# Side-chain swaps in a nanobody against a glycerol uptake antiterminator

The site poses a problem of mixed chemistry. Its largely helical surface sets acidic and basic side chains among aliphatic and aromatic ones, so a binder has to cover nonpolar patches while accommodating the charges beside them. The target is the glycerol uptake operon antiterminator regulatory protein from Bacillales, and the binder is a nanobody (VHH).

Target sequence: MNDVMTRQHFFKGLAKHKRIASIKDPRHIEIALKHRNELSGVFLLMGHIGVAKGYVNVFREHGLPVFMHLEKIGGLSTDHYGLDYLAKSIRPVGIISTKTSVIKTAKKMGLLTVQRFFLVDSEGLENIAKSLSQAEPDIIELMPARIPDVIRRVKGFTEVPIITGGLLYEHSHAQECLDQGATAISASCPDLWRRKII

Starting nanobody: QVQLQESGGGLVQPGGSLRLSCSASGSISSFQIVGWYRQALGKQRELVANIYKLGITVYIDSVKGRFTISRDNAKNMVYLQMNSLKPEDTAVYFCNAQRLESWSSGDGYDYWGQGTQVTVSS

The two are predicted to dock like this:
């Protein structure tokens, strides 16, 4: 399958389900698979180079697009060689990174890209705008989700789809993020994987 | 509390086989994951294989195709069949079981056995 078909499939599911399971705990893999028809995809946030292919294969075999967070996978280098191994051997749909250089390299390799931003101070919005002009990620992930008015402000200067996550445990907070213009939420709390209110 | 007890370790020549067993003091049917980890001298404990409640299996790349994990819920047993053993497989092997405390929050507990030594040497 070529990159165009993978991209179309993911974004169609993203618009439909509006939720991604963030996997930080292997016990949650089976729960996410149980809810696969209600999920847009998976963010893999744990593991190491020796087991990552096994995890990605499980999700791929069950029709869930997988993004890997490079900085969260033990022993996986974030340079060109590490990304090449990921793209050719592990074969996730895409990657998550905070680093502009990783986003640029992954895009050249045909991977979908999620750039994660942490909103830690008042300069956060300027840093997002600057970074977007340099890297052009396919998706922005804003962290944490507990400041939903920032979503509206980012929507004001980019058309890049926004996912938000971090500290999400309540359906009402997830809905607030969607109301502010997020395309989807990402959550590690399984309760948020099984409902359509979002 | 659930107690896990491993057996079946030992000394074997390269290319040989061993079957590890893990006996649980209570029902394993409620555990989301049961599996095996190993720790070689001077190294960190690493996953070898997991089997999920509904039968999904995950193996570390270095053992895939050589090792097979299975569970027998009726006997409260977990097995690791280890074929084509290599010196690099030498380690203490630990049985592990993981249970969810809350389905909605995803919190849970891990239980560990005491370990069994596997030595692969010529």
């Amino acid at each position: 399958m070529n990159d165009v078909m993978t991209r179309q499939h993911f974004f169609k599911g993203l618009a439909k389900h509006k939720r991604i399971a963030s996997i930080k705990d292997p016990r949650h893999i089976e729960i996410a698979l149980k809810h696969r028809n209600e999920l847009s995809g998976v963010f893999l946030l744990m593991g190491h180079i020796g087991v990552a292919k096994g995890y990605v294969n499980v999700f791929r075999e069950h029709g869930l697009p997988v993004f890997m967070h490079l900085e969260k996978i033990g022993g996986l280098s974030t340079d060109h060689y590490g990304l090449d191994y990921l793209a050719k051997s592990i074969r996730p749909v895409g990657i998550i990174s905070t680093k502009t250089s990783v986003i640029k390299t992954a895009k050249k390799m045909g991977l979908l890209t999620v750039q994660r931003f942490f909103l830690v101070d008042s300069e956060g919005l300027e840093n997002i705008a600057k970074s977007l002009s340099q890297a052009e990620p396919d998706i922005i992930e804003l962290m944490p989700a507990r400041i939903p008015d920032v979503i509206r402000r980012v929507k004001g200067f980019t058309e890049v789809p926004i996912i938000t996550g971090g500290l999400l445990y309540e359906h009402s907070h997830a809905q607030e993020c969607l109301d502010q213009g997020a395309t989807a939420i990402s959550a590690s709390c399984p309760d948020l994987w099984r409902r359509k209110i979002i | 509390q659930v107690q896990l007890q491993e057996s079946g370790g030992g000394l074997v020549q390269p290319g040989g086989s061993l079957r590890l067993s893990c006996s649980a003091s209570g029902s394993i049917s409620s555990f989301q994951i049961v599996g095996w980890y190993r720790q070689a001298l001077g190294k960190q404990r690493e996953l070898v294989a997991n089997i999920y409640k509904l039968g999904i299996t995950v193996y570390i790349d270095s053992v895939k195709g050589r090792f097979t994990i299975s569970r027998d819920n009726a006997k409260n047993m977990v097995y690791l069949q280890m074929n084509s053993l290599k010196p690099e497989d030498t380690a203490v092997y630990f049985c592990n079981a993981q249970r969810l405390e809350s389905w909605s929050s995803g919190d849970g507990y891990d239980y560990w056995g005491q370990g069994t030594q596997v030595t692969v040497s010529s």

All structures and all changes in binding described here come from computation, not from experiment. Residues are numbered sequentially along each chain, not by an antibody numbering scheme. Each design makes one swap in the parent, the best nanobody up to that point, and is compared with it.

## CDR1 at the start of a target helix

The first design carries I33L. In the starting nanobody, I33 of CDR1 rests against the target's P26 and R27. The swap gives a predicted gain and is carried forward. Leucine keeps the same partners, while contacts shift elsewhere: the binder's V58 reaches target G54, binder W103 exchanges target H35 for H28, and the backbone hydrogen bond of binder G106 moves from target H28 to R27. Binder L100 also leaves target I31. Moving the side-chain branch outward may let the nanobody settle differently, though no single contact accounts for the gain.

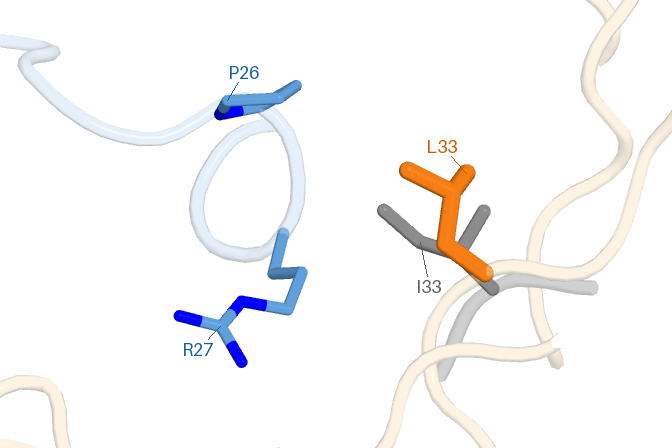
I33L beside target P26 and R27, with the old side chain in gray, the new one in orange and target residues in blue. Dashes in these pictures mark polar contacts in a single prediction; a bond that most other predictions lack is treated as absent in the text.

## CDR2 along the target's helices

L54K alters a CDR2 residue whose backbone hydrogen-bonds to target E30 and whose side chain lies on target E30 and K34. The design underperforms badly in silico. No reliable binding mode emerges, so there are no new contacts to interpret. Lysine could in principle pair with E30, but it would also bring a positive charge close to K34, which may be the greater effect.

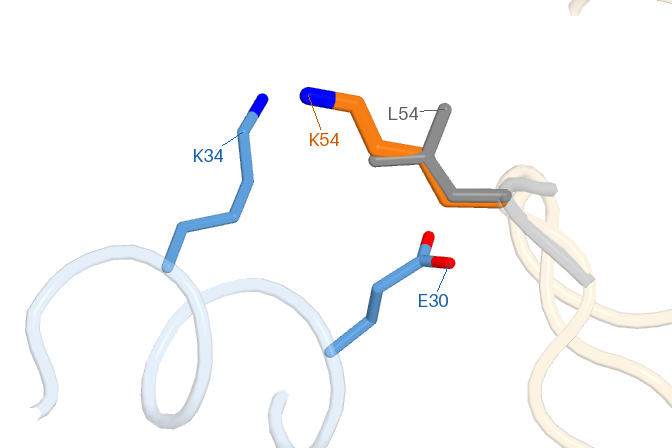
L54K laid onto the parent's pose, near target E30 and K34.

The binder's Y52 packs against target P26, I29 and E30 and donates a hydrogen bond to the backbone of P26. With Y52N, the predicted loss is large, and the nanobody cannot be placed with confidence. Asparagine can form hydrogen bonds, but it probably lacks both the reach and the broad ring surface of tyrosine.

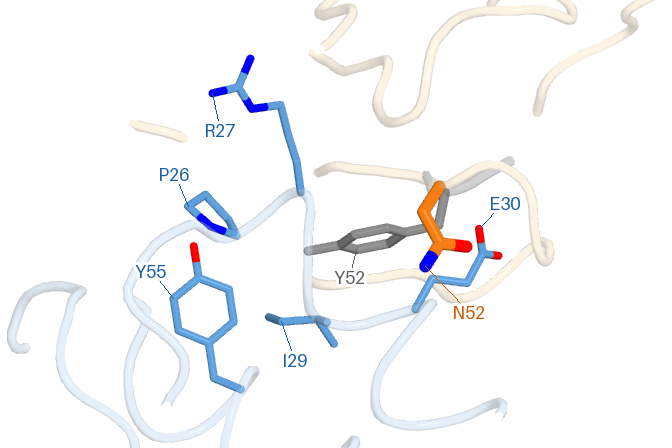
Y52N superimposed on the parent's pose, with target P26, R27, I29, E30 and Y55.

Y59H changes a CDR2 residue that only grazes the target's V51 and G54. The design ranks level with the parent and is not kept. Histidine makes no lasting contact with the target, which suggests that this side chain contributes little to the interface.

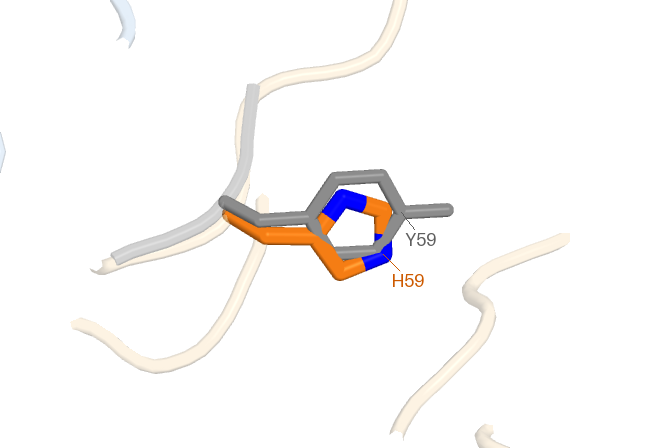
Y59H, with no target residue near enough to be drawn.

L54S returns to the binder leucine that lies on target E30 and K34 and bonds to E30 through its backbone. The modelled interaction gets stronger, and this design becomes the parent. Serine keeps the backbone bond and adds one from its hydroxyl to E30. The leucine's packing is lost, as is the contact of binder W103 with target H28. A short, neutral donor appears to suit the glutamate better than nonpolar bulk does.

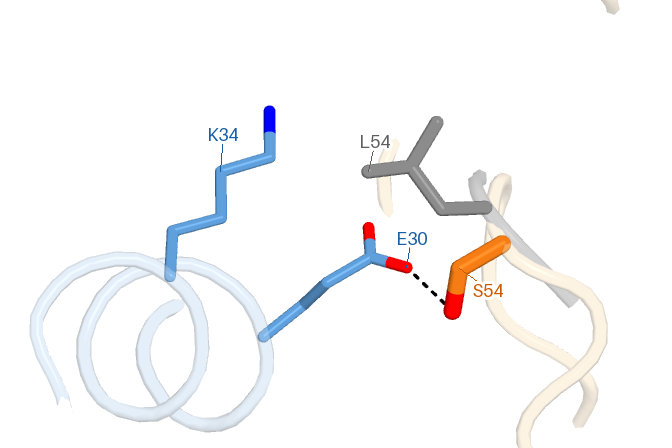
L54S next to target E30 and K34.

Y52S puts the same small hydroxyl side chain in place of the binder tyrosine that covers target P26, I29 and E30. The result is a far poorer predicted binder, with no dependable pose. A hydroxyl alone is evidently not enough here, presumably because the ring both supplies the packing and carries the hydroxyl out to the backbone of P26.

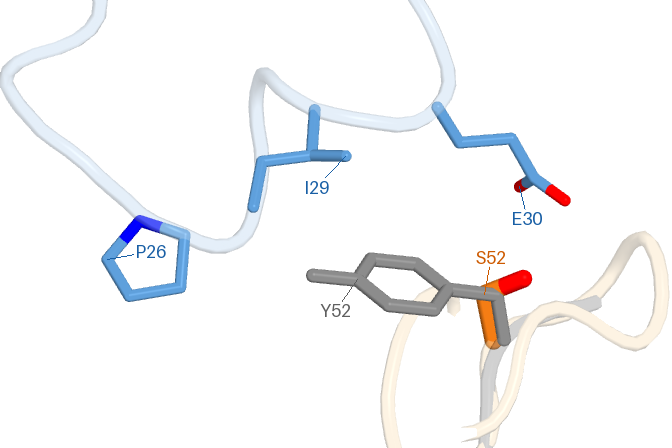
Y52S overlaid on the parent's pose, facing target P26, I29 and E30.

In S54M, methionine replaces the binder serine that bonds to target E30 through both backbone and side chain. This design ranks lower. Methionine retains the backbone bond and packs on target E30 and K34 much as leucine did, and the backbone of binder K53 gains a bond to E30. These additions apparently do not make up for the missing hydroxyl.

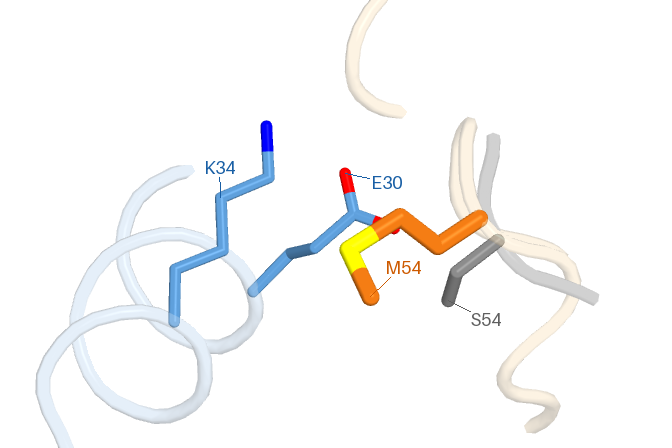
S54M alongside target E30 and K34.

## CDR3 beside the target's R27 and H28

L100D introduces an acid where the binder's L100 leans on target R27 and H28. Predicted binding is essentially unchanged, and the parent stands. The aspartate finds no steady partner, even with the arginine nearby. Instead, binder E101 forms a salt bridge with R27 while coming close to the like charge of target D25, and binder Q32 hydrogen-bonds to target E30. The gains and losses may simply cancel.

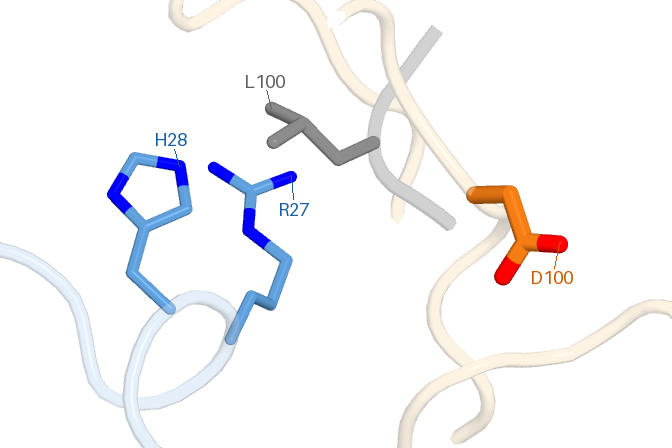
L100D near target R27 and H28.

## CDR2 over the target's G54 and Y55 and around E30

The binder's V58 sits on target G54 and Y55. V58H brings a large predicted loss and leaves the complex without a trustworthy pose. Glycine has no side chain, so a neighbour can approach the target helix closely at this point. A wider and more polar imidazole probably fits poorly in such close quarters.

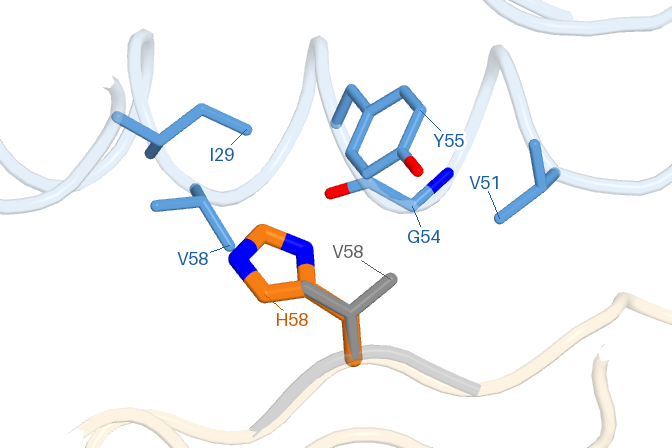
V58H placed on the parent's pose, among target I29, V51, G54, Y55 and V58.

S54N exchanges the binder serine bonded to target E30 for another neutral hydrogen-bond donor. The design ranks far below the parent, and its position on the target is uncertain. Polarity alone therefore does not seem to be what this position needs. The amide may have the wrong geometry or disturb the loop, but the contacts do not explain why asparagine fares worse than the bulkier methionine.

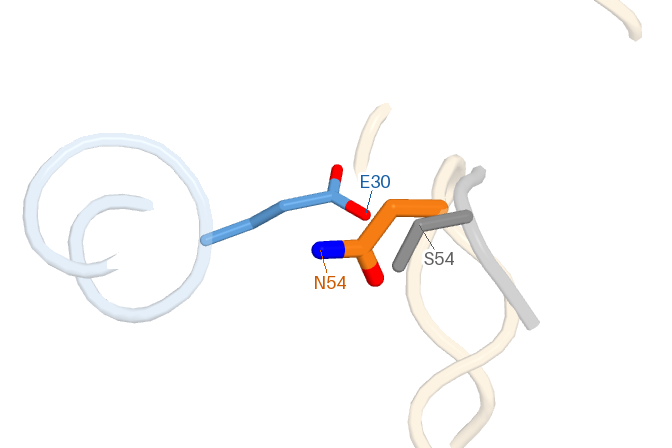
S54N laid onto the parent's pose, beside target E30.

Y52H offers a different aromatic ring in place of the binder tyrosine that lies across target P26, I29 and E30 and bonds to the P26 backbone. The modelled interaction gets much weaker, and no pose is convincing. Histidine is shorter and more polar than tyrosine, and probably cannot cover the patch and reach the backbone carbonyl at once.

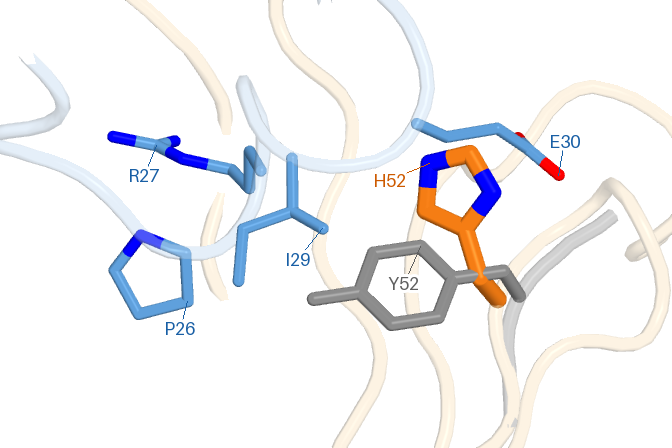
Y52H superimposed on the parent's pose, with target P26, R27, I29 and E30.

V58G removes the binder side chain that rests on target G54 and Y55. It underperforms by a wide margin in silico, again without a well-defined complex. The likely costs are an empty space at the interface and a more flexible strand in the nanobody.

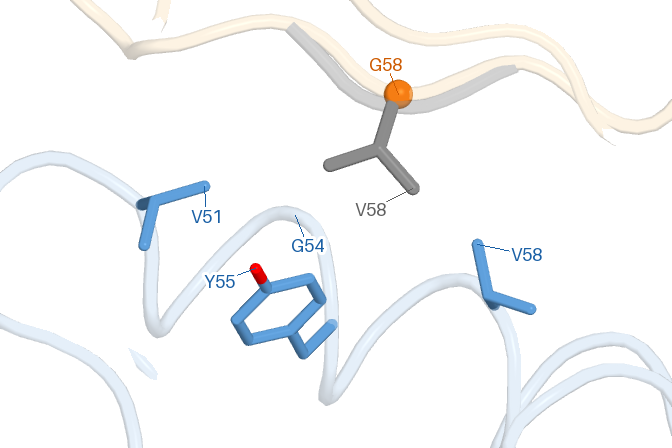
V58G overlaid on the parent's pose, opposite target V51, G54, Y55 and V58.

V58L lengthens that same binder valine, over target G54 and Y55, while keeping it aliphatic. The design is a much poorer predicted binder. Leucine still touches both residues and extends to the target's own V58, and binder L47 meets target V51. However, binder I56 loses target V58, and binder L100 loses target H28. Leucine's shape may displace its neighbours, although these modest changes do not fully explain so large a loss.

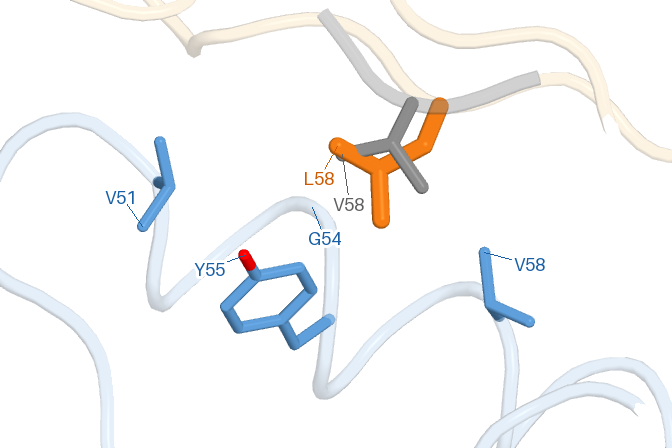
V58L against target V51, G54, Y55 and V58.

## CDR3 at the margin of the site

Y109F removes the hydroxyl from a binder tyrosine that just brushes target R27. There is no appreciable predicted gain or loss, and the swap is dropped. Phenylalanine has no persistent target contact, so the hydroxyl seems to matter little here.

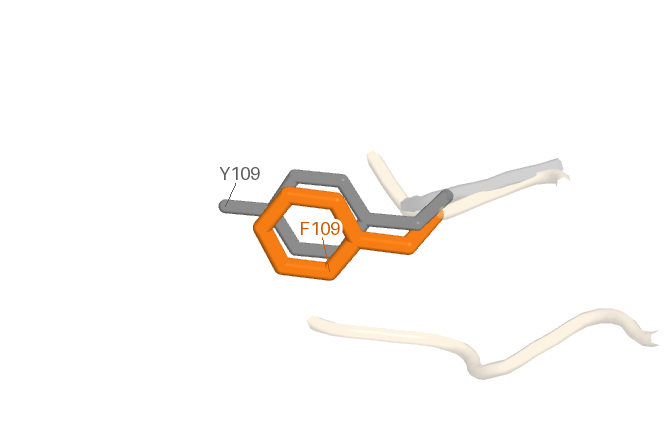
Y109F, with no target residue within drawing range.

## The CDR2 strand and the target's Y55

V58I adds a carbon to the binder valine that contacts target G54 and Y55. The design ranks about even with the parent, which keeps its valine. Isoleucine packs on target Y55 and V58 and gives up G54. Like valine, and unlike leucine, histidine or glycine, it branches at the beta carbon. That shape favors an extended strand and holds bulk near the backbone, which may be what this position requires.

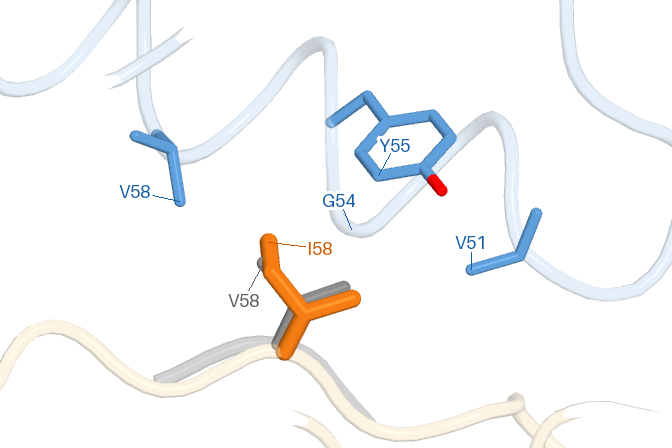
V58I beside target V51, G54, Y55 and V58.

## CDR3 facing the target's helical surface

W103E replaces a large CDR3 aromatic with an acid. In the parent, this tryptophan packs only on target P190. The design outperforms the parent in silico and takes its place. Glutamate lies against target I31 and forms a salt bridge with target K34. The tryptophan's partners have varied between designs, suggesting a loose fit, whereas glutamate can put its methylenes on the isoleucine and its charge by the lysine.

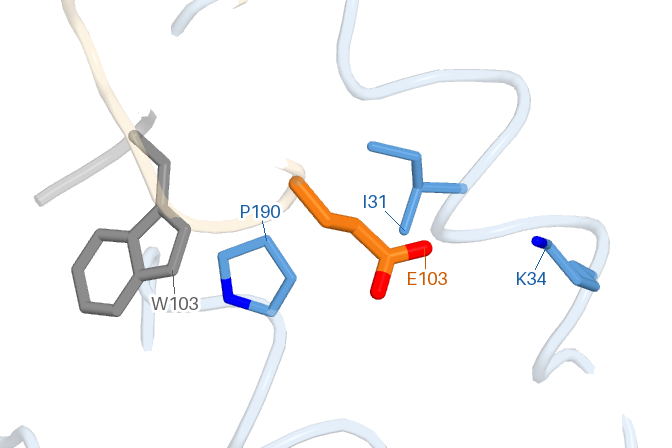
W103E with the old binder laid onto the new pose, showing target I31, K34 and P190.

R99Y removes a positive charge from a binder residue that makes only glancing contact with target R27. The modelled interaction is about as strong as before, and the swap is not retained. Tyrosine is just as marginal to R27. Elsewhere, binder Q32 bonds to target E30, binder Q98 bonds to R27, and binder L100 takes over the contact with target I31 from E103. These rearrangements appear to balance out.

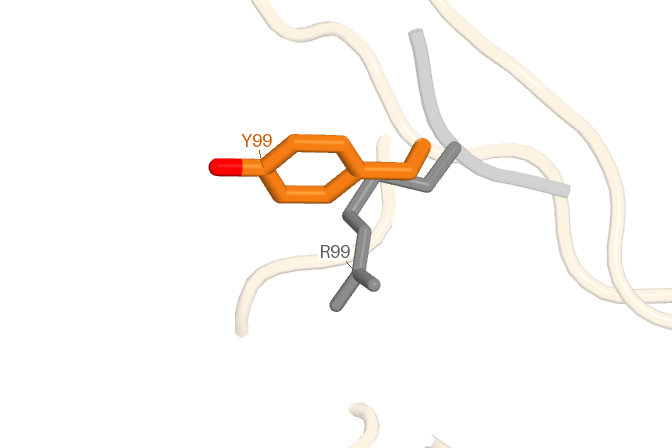
R99Y, with no target residue close enough to appear.

## CDR2 against the target's P26

Y52H is now made in the parent that carries E103, where the binder's Y52 still covers target P26, I29 and E30 and bonds to the P26 backbone. A large predicted loss follows, and the pose is once more unresolved. The salt bridge available to CDR3 does not appear to compensate for losing the tyrosine.

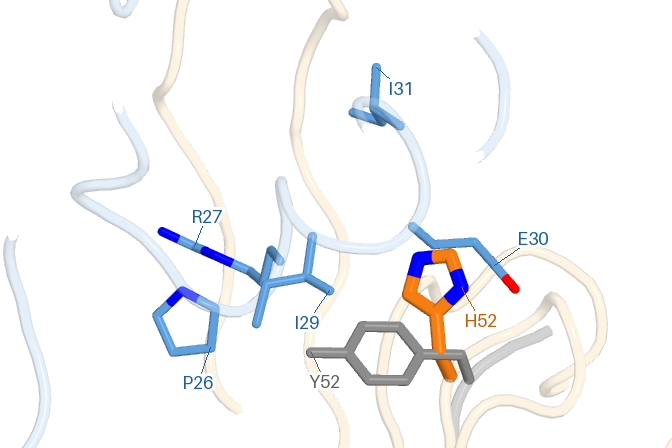
Y52H placed on the parent's pose, with target P26, R27, I29, E30 and I31.

## The resulting complex

The best design overall is I33L/L54S/W103E. It is a far better predicted binder than the starting nanobody, and its interface is modelled with confidence.

Final nanobody: QVQLQESGGGLVQPGGSLRLSCSASGSISSFQLVGWYRQALGKQRELVANIYKSGITVYIDSVKGRFTISRDNAKNMVYLQMNSLKPEDTAVYFCNAQRLESESSGDGYDYWGQGTQVTVSS

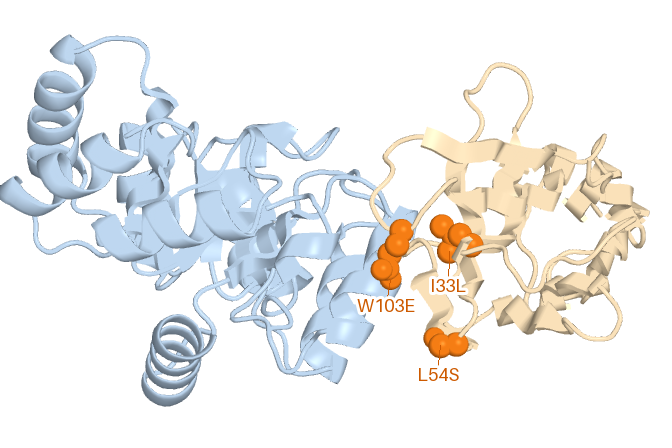
The whole final complex, with the target in pale blue, the binder in pale orange and the side chains that differ from the start as orange spheres.

## What this target favors

The predictions favor a binder anchored through CDR2. Binder position 52 calls for tyrosine, which covers target P26, I29 and E30 and reaches the P26 backbone. Position 58 needs a beta-branched aliphatic residue, valine or isoleucine, against target Y55. Position 54 does best with serine, bonded to target E30 through backbone and hydroxyl. Around this core, the models prefer leucine to isoleucine at binder position 33, over target P26 and R27, and glutamate to tryptophan at 103, where it pairs with target K34.

The modelled interface also includes binder I56 on target V58 and H62, binder I60 on target V51, and binder Q98 on target R27, with backbone bonds from binder D61 to target G50 and from binder S105 to target H28. These positions are not varied, so their preferences are unknown. Binder positions 59, 99, 100 and 109 each tolerate the one swap tried, without predicted benefit.

The predictions argue against asparagine, serine or histidine at binder position 52, against glycine, histidine or leucine at 58, and against lysine, asparagine or, less severely, nonpolar bulk at 54. At these positions, the exact length and shape of a side chain appear to matter more than its general chemical class.